# Reshaping an antibody against a DUF523 protein

The starting design is an antibody Fv whose heavy and light chains sit across loops and neighbouring strands of a DUF523 domain-containing protein from Desulfovibrionaceae. All structures and binding effects here are computed, not measured.

Target sequence: MEYVVSACLAGCHCRYDGKTTPDEHVLELVRQGRALPLCPEQLGGLPTPRSPFELLQGCALDRDGNDITPAMLHGVDEAMHLVRLAGCTRAILKSRSPSCGFGIIYDGTFSGIQVAGNGLFADRLHREGVVVESLDASPVD

Starting design: VH: DVQLVESGGGLVQPGGSLRLSCTVSGISISNYRMTWVRQAPGKGLEYIGYINADGDTDYADSVKGRFTISKDTSKNTVYLQMNSLRAEDTAVYYCARFSSESVSLDLWGQGTLVTVSS VL: DIQMTQSPSTLSASVGDRVTITCQSSQNLYPNNVLSWYQQKPGKAPKLLIYWASSLQSGVPSRFSGSGSGTEFTLTISSLQPDDFATYYCAGLGKGLRYTFGQGTKLEIK

Binder residues carry H: or L: for the heavy or light chain, and unprefixed residues belong to the target. Numbering is sequential along each chain rather than by an antibody scheme.

The heavy chain mainly meets the loop from Asp107 to Gly112. H:Arg33 and H:Asn52 hydrogen-bond to its backbone, H:Phe98 rests on Thr109, and H:Ser100 lies against Asp107. Nearby, H:Asp56 forms a salt bridge with Arg63. On the light chain, L:Tyr30, L:Pro31 and L:Trp52 cover the patch around Leu56 and Leu61, while L:Lys95, L:Gly96 and L:Leu97 meet Gly65, Asp64 and Phe110, respectively.

Each mutant is made from, and compared with, the parent sequence, meaning the best design so far.

## H:p.Asn52Asp + H:p.Ala53Ser

Problem: True or false: H:p.Asn52Asp + H:p.Ala53Ser weakens predicted binding.

Solution: True, it is predicted to weaken. In the parent sequence, H:Asn52 hydrogen-bonds to the Phe110 backbone, and H:Ala53 grazes Ser111 and Ile113. The mutant cannot be placed reliably. Aspartate lacks asparagine's hydrogen-bond donor, a plausible cause, though either change could be responsible.

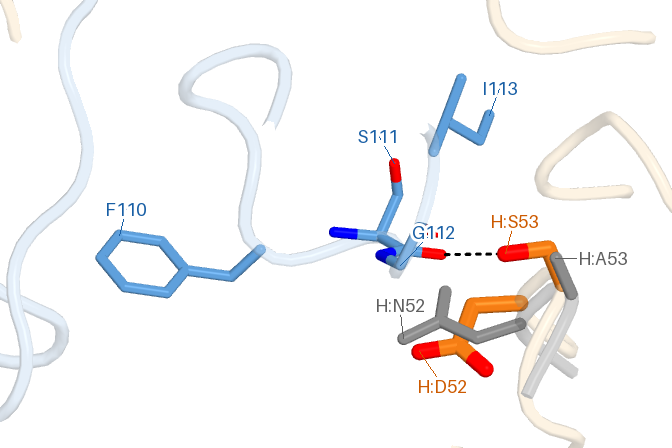
H:p.Asn52Asp + H:p.Ala53Ser beside Phe110, Ser111 and Ile113, with old side chains gray, new ones orange and target residues blue. Throughout, dashed lines are the polar contacts of just the one model drawn; a bond that most other predictions lack is treated as absent in the text.

## H:p.Arg33Asn + H:p.Phe98Asn + L:p.Pro31Thr

Problem: Does H:p.Arg33Asn + H:p.Phe98Asn + L:p.Pro31Thr help or harm binding?

Solution: It harms predicted binding. The original arginine and phenylalanine hold Thr109, and the proline rests on Leu56 and Leu61. Small polar replacements may sacrifice reach and hydrophobic contact, but their placement is uncertain and their effects are inseparable.

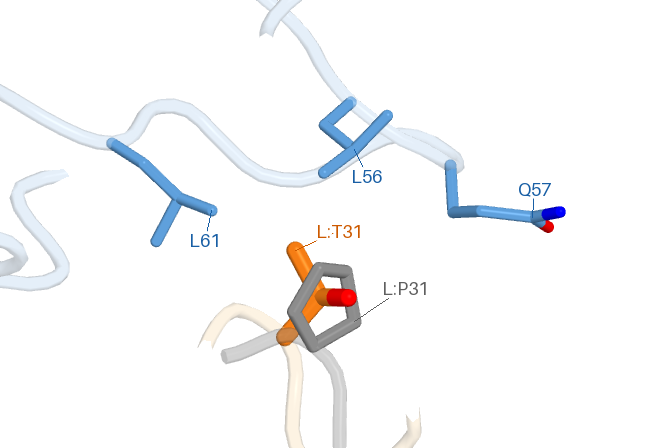
L:p.Pro31Thr near Leu56, Gln57 and Leu61, overlaid on the earlier design's pose.

## H:p.Asn52Leu

Problem: How would you characterise the binding outcome of H:p.Asn52Leu?

Solution: Impaired binding is predicted. Leucine is close to asparagine in size, but its side chain cannot hydrogen-bond to the Phe110 backbone, and no dependable complex emerges. This isolated change suggests that the site needs the amide's chemistry as well as its shape.

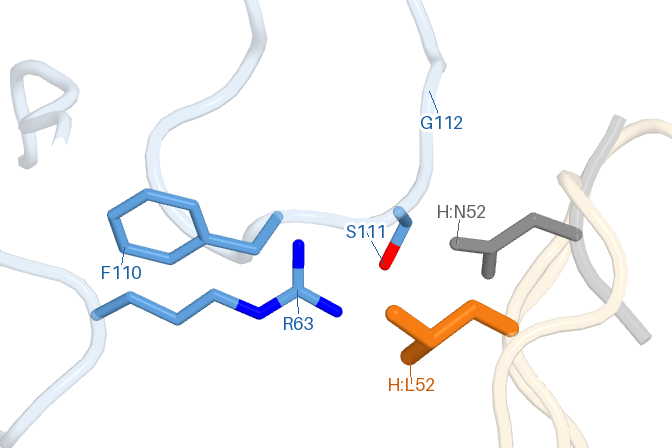
H:p.Asn52Leu among Arg63, Phe110, Ser111 and Gly112.

## H:p.Phe98Trp + L:p.Pro31Gly

Problem: True or false: H:p.Phe98Trp + L:p.Pro31Gly makes the antibody a weaker binder.

Solution: False, it is predicted to become stronger. Both positions actually loosen their own contacts: H:Trp98 only brushes Thr109, and L:Gly31 skims Leu61. The H:Asp56 salt bridge to Arg63 also disappears.

However, L:Tyr30 gains contact with Leu56 and Gly65, plus a hydrogen bond to the Gly108 backbone. Replacing rigid proline with flexible glycine may let its neighbour settle in, although neither change is tested alone. This mutant becomes the parent sequence.

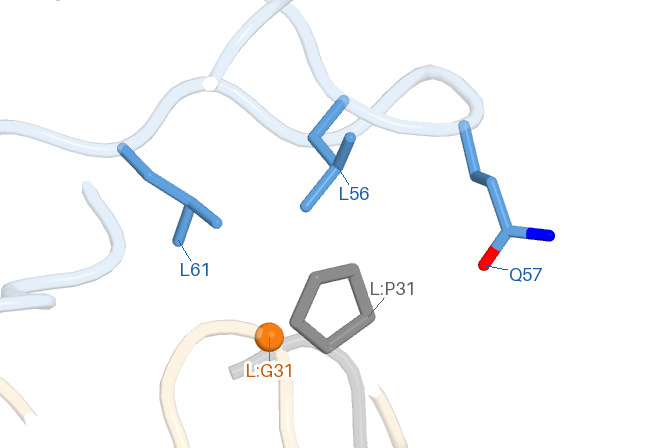
L:p.Pro31Gly beside Leu56, Gln57 and Leu61.

## H:p.Asn31Ile + H:p.Ser100Arg

Problem: Plainly put, does H:p.Asn31Ile + H:p.Ser100Arg help or harm?

Solution: It greatly harms predicted binding. H:Asn31 has only a glancing contact with Ile113, whereas H:Ser100 sits against Asp107 and hydrogen-bonds to it. Arginine complements aspartate's charge but may be too long for this spot. With no trustworthy mutant structure, the isoleucine cannot be excused either.

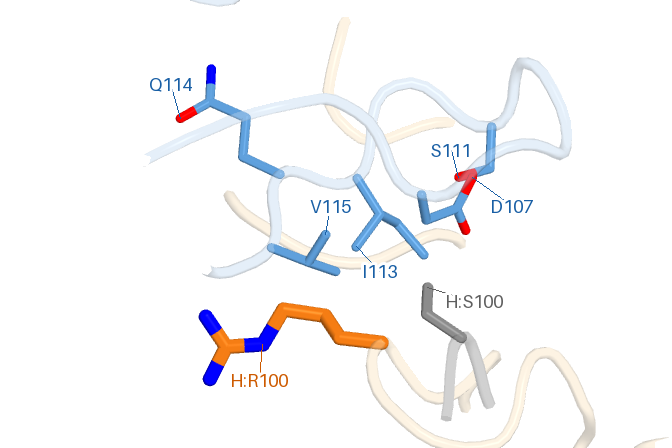
H:p.Ser100Arg near Asp107, Ser111, Ile113 and Val115.

## H:p.Asn52Val + L:p.Gly31Met

Problem: What is the binding outcome of H:p.Asn52Val + L:p.Gly31Met?

Solution: Predicted binding is impaired. Valine cannot reproduce asparagine's hydrogen bond to Phe110, and methionine adds bulk where glycine just reaches Leu61. Either could disturb the fit, and the modelling leaves the new arrangement unresolved.

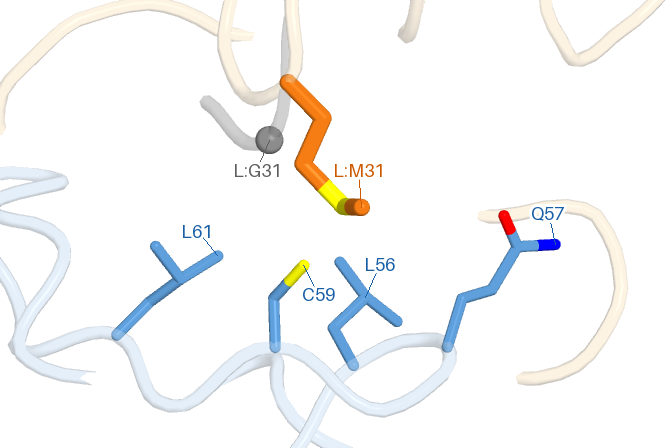
L:p.Gly31Met near Leu56, Gln57, Cys59 and Leu61.

## H:p.Asp54Tyr + L:p.Tyr30Asn

Problem: True or false: H:p.Asp54Tyr + L:p.Tyr30Asn weakens binding.

Solution: True, predicted binding becomes much weaker. H:Asp54 merely grazes Gly112, but L:Tyr30 lies across Leu56, Leu61 and Gly65 while bonding to the Gly108 backbone. Asparagine is probably too short to do both jobs. The mutant finds no convincing placement, and the bulky H:Tyr54 may contribute.

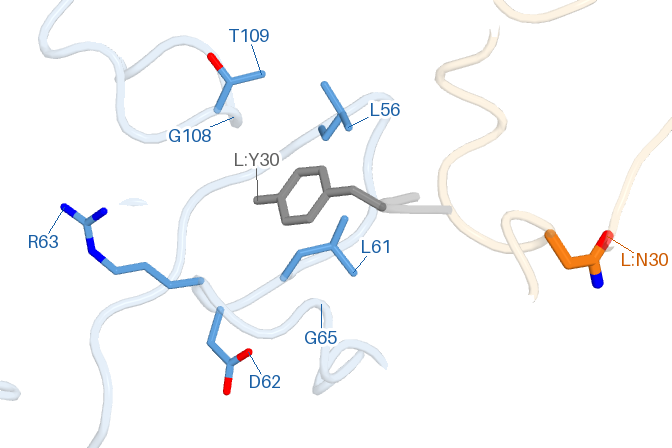
L:p.Tyr30Asn near Leu56, Leu61, Gly65 and Gly108, overlaid on the earlier design's pose.

## L:p.Leu97Gln

Problem: Does L:p.Leu97Gln help or harm binding?

Solution: It helps predicted binding. Glutamine keeps leucine's contacts with Arg63 and Phe110, reaches Thr109 and adds a hydrogen bond to the Arg63 backbone. Its carbon stem apparently preserves the fit while its amide satisfies a polar group that leucine cannot.

Elsewhere, L:Tyr30 settles against Gly108, and the L:Gly96 backbone gains a hydrogen bond to Asp64. The change is carried into the parent sequence.

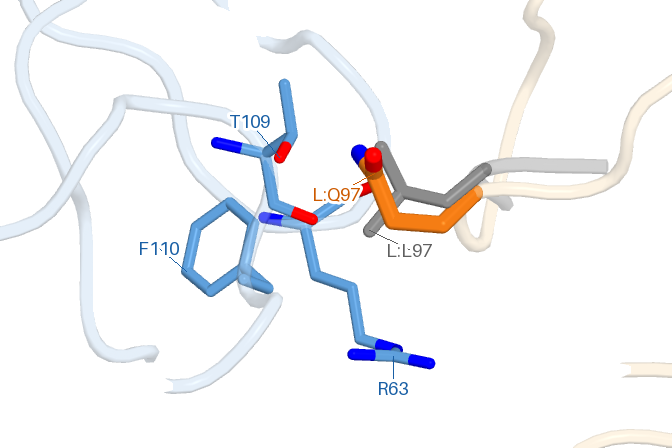
L:p.Leu97Gln beside Arg63, Thr109 and Phe110.

## H:p.Asp54Glu + L:p.Gly96Arg

Problem: How would you characterise binding after H:p.Asp54Glu + L:p.Gly96Arg?

Solution: Severely impaired binding is predicted. Where aspartate only skims the target, the longer H:Glu54 hydrogen-bonds to Tyr106, and both it and H:Ala53 press against Gly112. L:Arg96 keeps the backbone bond to Arg63 but loses the one to Asp64. Added positive charge near Arg63 may outweigh the gains, though the contacts alone hardly explain so large a drop.

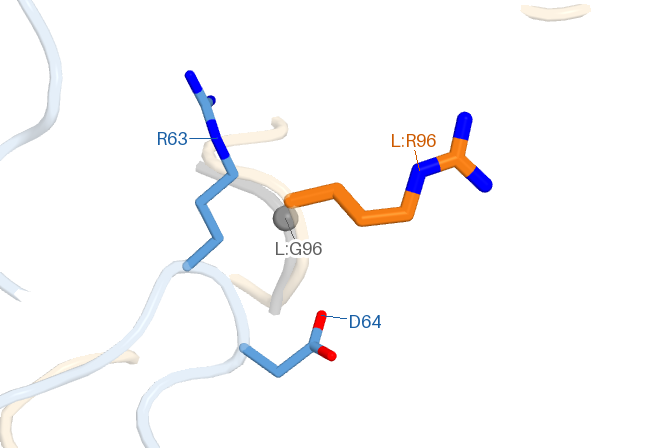
L:p.Gly96Arg beside Arg63 and Asp64.

## L:p.Lys95Glu

Problem: True or false: L:p.Lys95Glu makes the antibody a weaker binder.

Solution: True, it is predicted to become far weaker. Both side chains rest against Asp64, but glutamate puts a negative charge beside that acid where lysine offers a positive one. Repulsion is the likely explanation. L:Tyr30 also loses its close fit against Gly108.

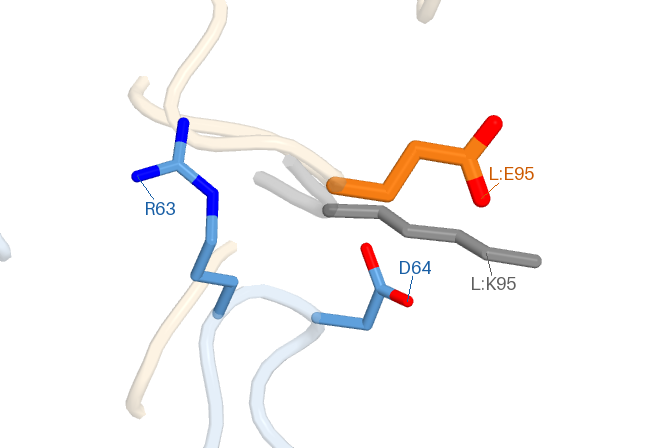
L:p.Lys95Glu beside Arg63 and Asp64.

## H:p.Arg33Tyr + H:p.Val103Ile

Problem: Is H:p.Arg33Tyr + H:p.Val103Ile helpful or harmful?

Solution: It is very harmful to predicted binding. In the parent sequence, H:Arg33 bonds to the Thr109 backbone and H:Val103 leans on the same residue. A rigid ring and a larger branched side chain may crowd this area, but there is no reliable complex to confirm that or apportion blame.

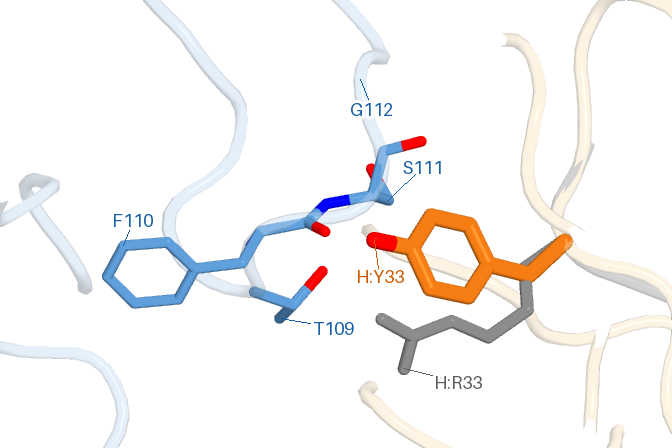
H:p.Arg33Tyr near Thr109, Phe110 and Ser111, overlaid on the earlier design's pose.

## H:p.Tyr32Asn + H:p.Asp54Glu + L:p.Gly96Arg

Problem: What is the binding outcome of H:p.Tyr32Asn + H:p.Asp54Glu + L:p.Gly96Arg?

Solution: Impaired binding is expected. H:Glu54 again bonds to Tyr106, L:Arg96 again loses the Asp64 bond, and H:Arg33 now releases the Thr109 backbone. The setback is smaller than without H:p.Tyr32Asn. The contacts do not show why, since tyrosine and asparagine alike only brush Ile113.

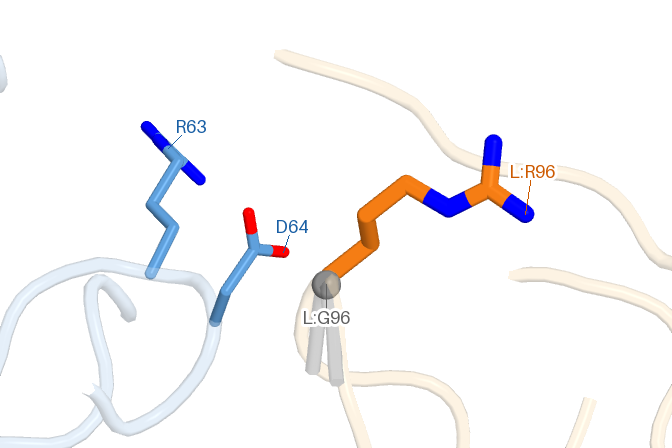
The L:p.Gly96Arg change in this mutant, with Arg63 and Asp64.

## H:p.Ala53Ser + H:p.Asp54Gly

Problem: True or false: H:p.Ala53Ser + H:p.Asp54Gly weakens binding.

Solution: True, computed binding weakens sharply. H:Ala53 makes a backbone-to-backbone hydrogen bond with Ser111, while H:Asp54 lightly touches Ser111 and Gly112. Serine could make the same bond, so an altered or floppier binder loop is a possible cause. The mutant's position is too uncertain to tell.

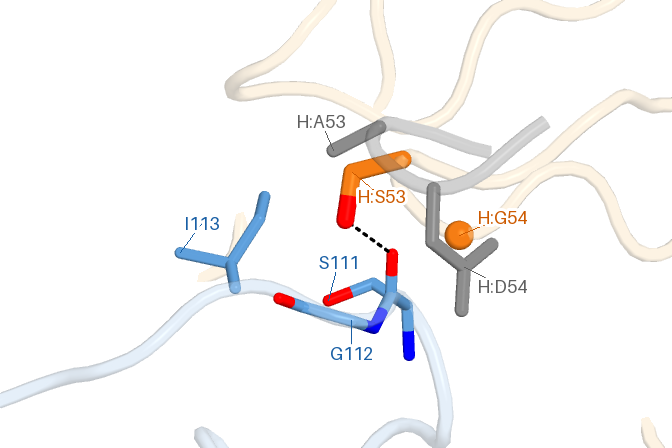
H:p.Ala53Ser + H:p.Asp54Gly beside Ser111, Gly112 and Ile113.

## H:p.Tyr50Phe

Problem: Plainly put, does H:p.Tyr50Phe help or harm?

Solution: It harms predicted binding. H:Tyr50 hydrogen-bonds to Arg63, whereas phenylalanine makes no lasting contact with the target. The residues differ only by a hydroxyl, which suggests that this group is what makes tyrosine useful here.

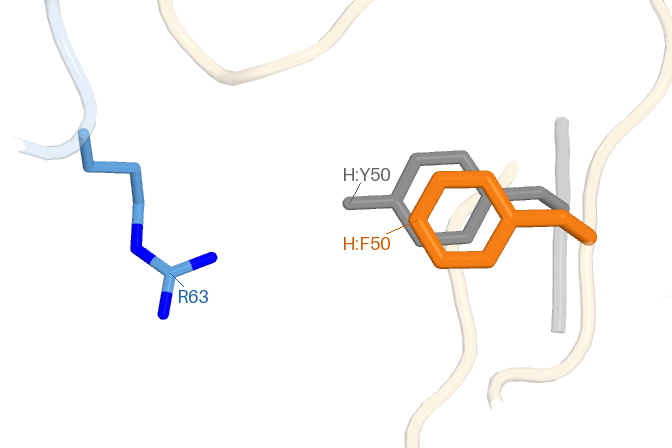
H:p.Tyr50Phe beside Arg63.

## H:p.Asn52Phe

Problem: How would you characterise binding after H:p.Asn52Phe?

Solution: Predicted binding is greatly impaired, and no credible bound arrangement appears. Like leucine and valine, phenylalanine cannot supply the side-chain hydrogen bond to Phe110. Its ring may also be too large for the space against Ser111.

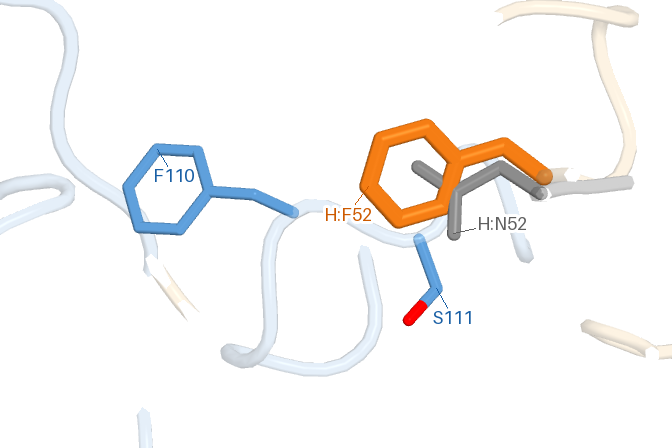
H:p.Asn52Phe beside Phe110 and Ser111.

## H:p.Asp54Glu + L:p.Gly96Arg + L:p.Tyr99Glu

Problem: True or false: H:p.Asp54Glu + L:p.Gly96Arg + L:p.Tyr99Glu weakens binding.

Solution: False, predicted binding strengthens. H:Glu54 bonds to Tyr106 and lies against it and Gly112, H:Ala53 meets Gly112, and the H:Asp56 salt bridge to Arg63 returns. There are costs: L:Arg96 loses the Asp64 bond and brings its positive charge close to Arg63, H:Arg33 loses its Thr109 bond, and L:Tyr30 fits less closely on Gly108.

Without L:p.Tyr99Glu, the other two changes fare far worse than the parent sequence, so it makes the difference in this combination. Yet neither residue at that position holds a stable target contact. The effect is presumably indirect, perhaps through offsetting the new arginine's charge. All three changes are carried forward.

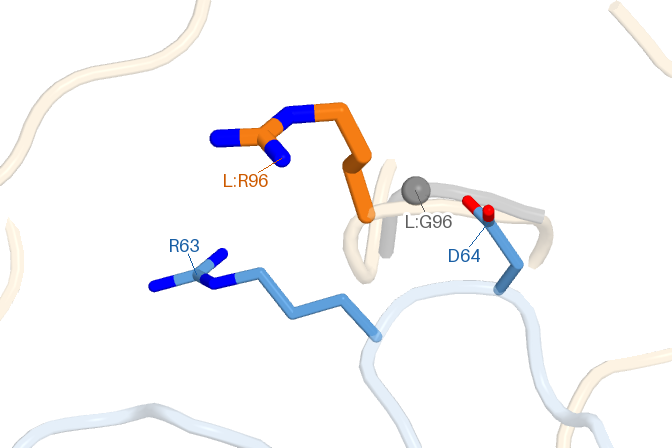
L:p.Gly96Arg in this combination, near Arg63 and Asp64.

## L:p.Tyr30Ile

Problem: Does L:p.Tyr30Ile help or harm binding?

Solution: It severely harms predicted binding, leaving the complex poorly defined. Isoleucine is hydrophobic, but it lacks both the flat ring that spans Leu56, Leu61 and Gly65 and a hydroxyl to reach the Gly108 backbone. Hydrophobicity alone appears insufficient.

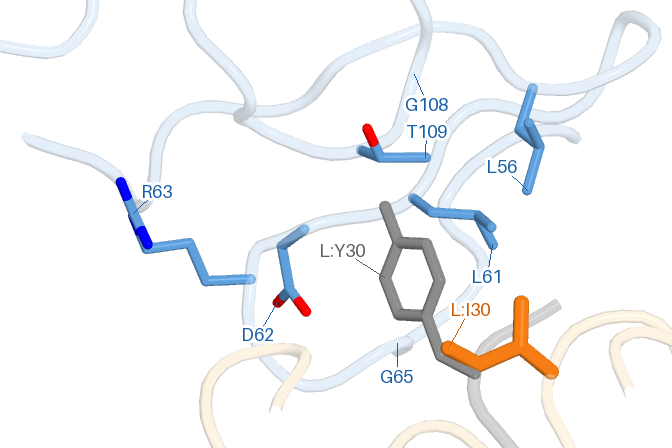
L:p.Tyr30Ile near Leu56, Leu61, Gly65 and Gly108, overlaid on the earlier design's pose.

## The final design

The best design carries H:p.Asp54Glu + H:p.Phe98Trp + L:p.Pro31Gly + L:p.Gly96Arg + L:p.Leu97Gln + L:p.Tyr99Glu. It is predicted to bind far better than the starting design, with moderate confidence in the modelled interface.

Final sequence: VH: DVQLVESGGGLVQPGGSLRLSCTVSGISISNYRMTWVRQAPGKGLEYIGYINAEGDTDYADSVKGRFTISKDTSKNTVYLQMNSLRAEDTAVYYCARWSSESVSLDLWGQGTLVTVSS VL: DIQMTQSPSTLSASVGDRVTITCQSSQNLYGNNVLSWYQQKPGKAPKLLIYWASSLQSGVPSRFSGSGSGTEFTLTISSLQPDDFATYYCAGLGKRQRETFGQGTKLEIK

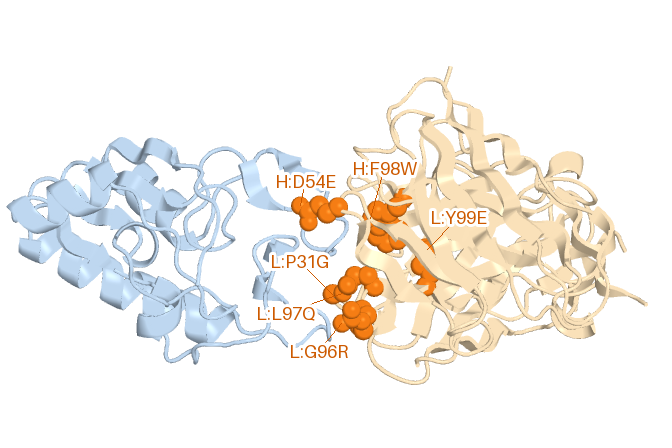
The whole final complex, with the target pale blue, the binder pale orange and side chains that differ from the start as orange spheres.

## What this target wants

The predictions favor side chains that hydrogen-bond to the target's loop backbone while fitting closely against it. The clearest are a compact amide at H:Asn52 for Phe110, a longer amide at L:Gln97 for Arg63, and a hydroxyl-bearing ring at L:Tyr30 that reaches Gly108 while covering Leu56 and Leu61.

Around these, the favored design has small, polar H:Ser100 at Asp107, H:Ala53 at Ser111, H:Glu54 reaching Tyr106, and aromatic L:Trp52 on Leu56 and Gln57. H:Trp98, introduced together with flexible L:Gly31, ends up hydrogen-bonded to Thr109.

Charge appears to matter around Arg63 and Asp64. The predictions favor acidic H:Asp56 and the H:Tyr50 hydroxyl for the former, and positive L:Lys95 for the latter. They support H:Glu54 with L:Arg96 only when L:Glu99 accompanies them.

They argue against an acid replacing L:Lys95, hydrophobic replacements for H:Asn52, and loss of the L:Tyr30 ring. More tentatively, because those changes come in combinations, they also discourage a bulky replacement for H:Ser100 and loosening the loop at H:Ala53 and H:Glu54.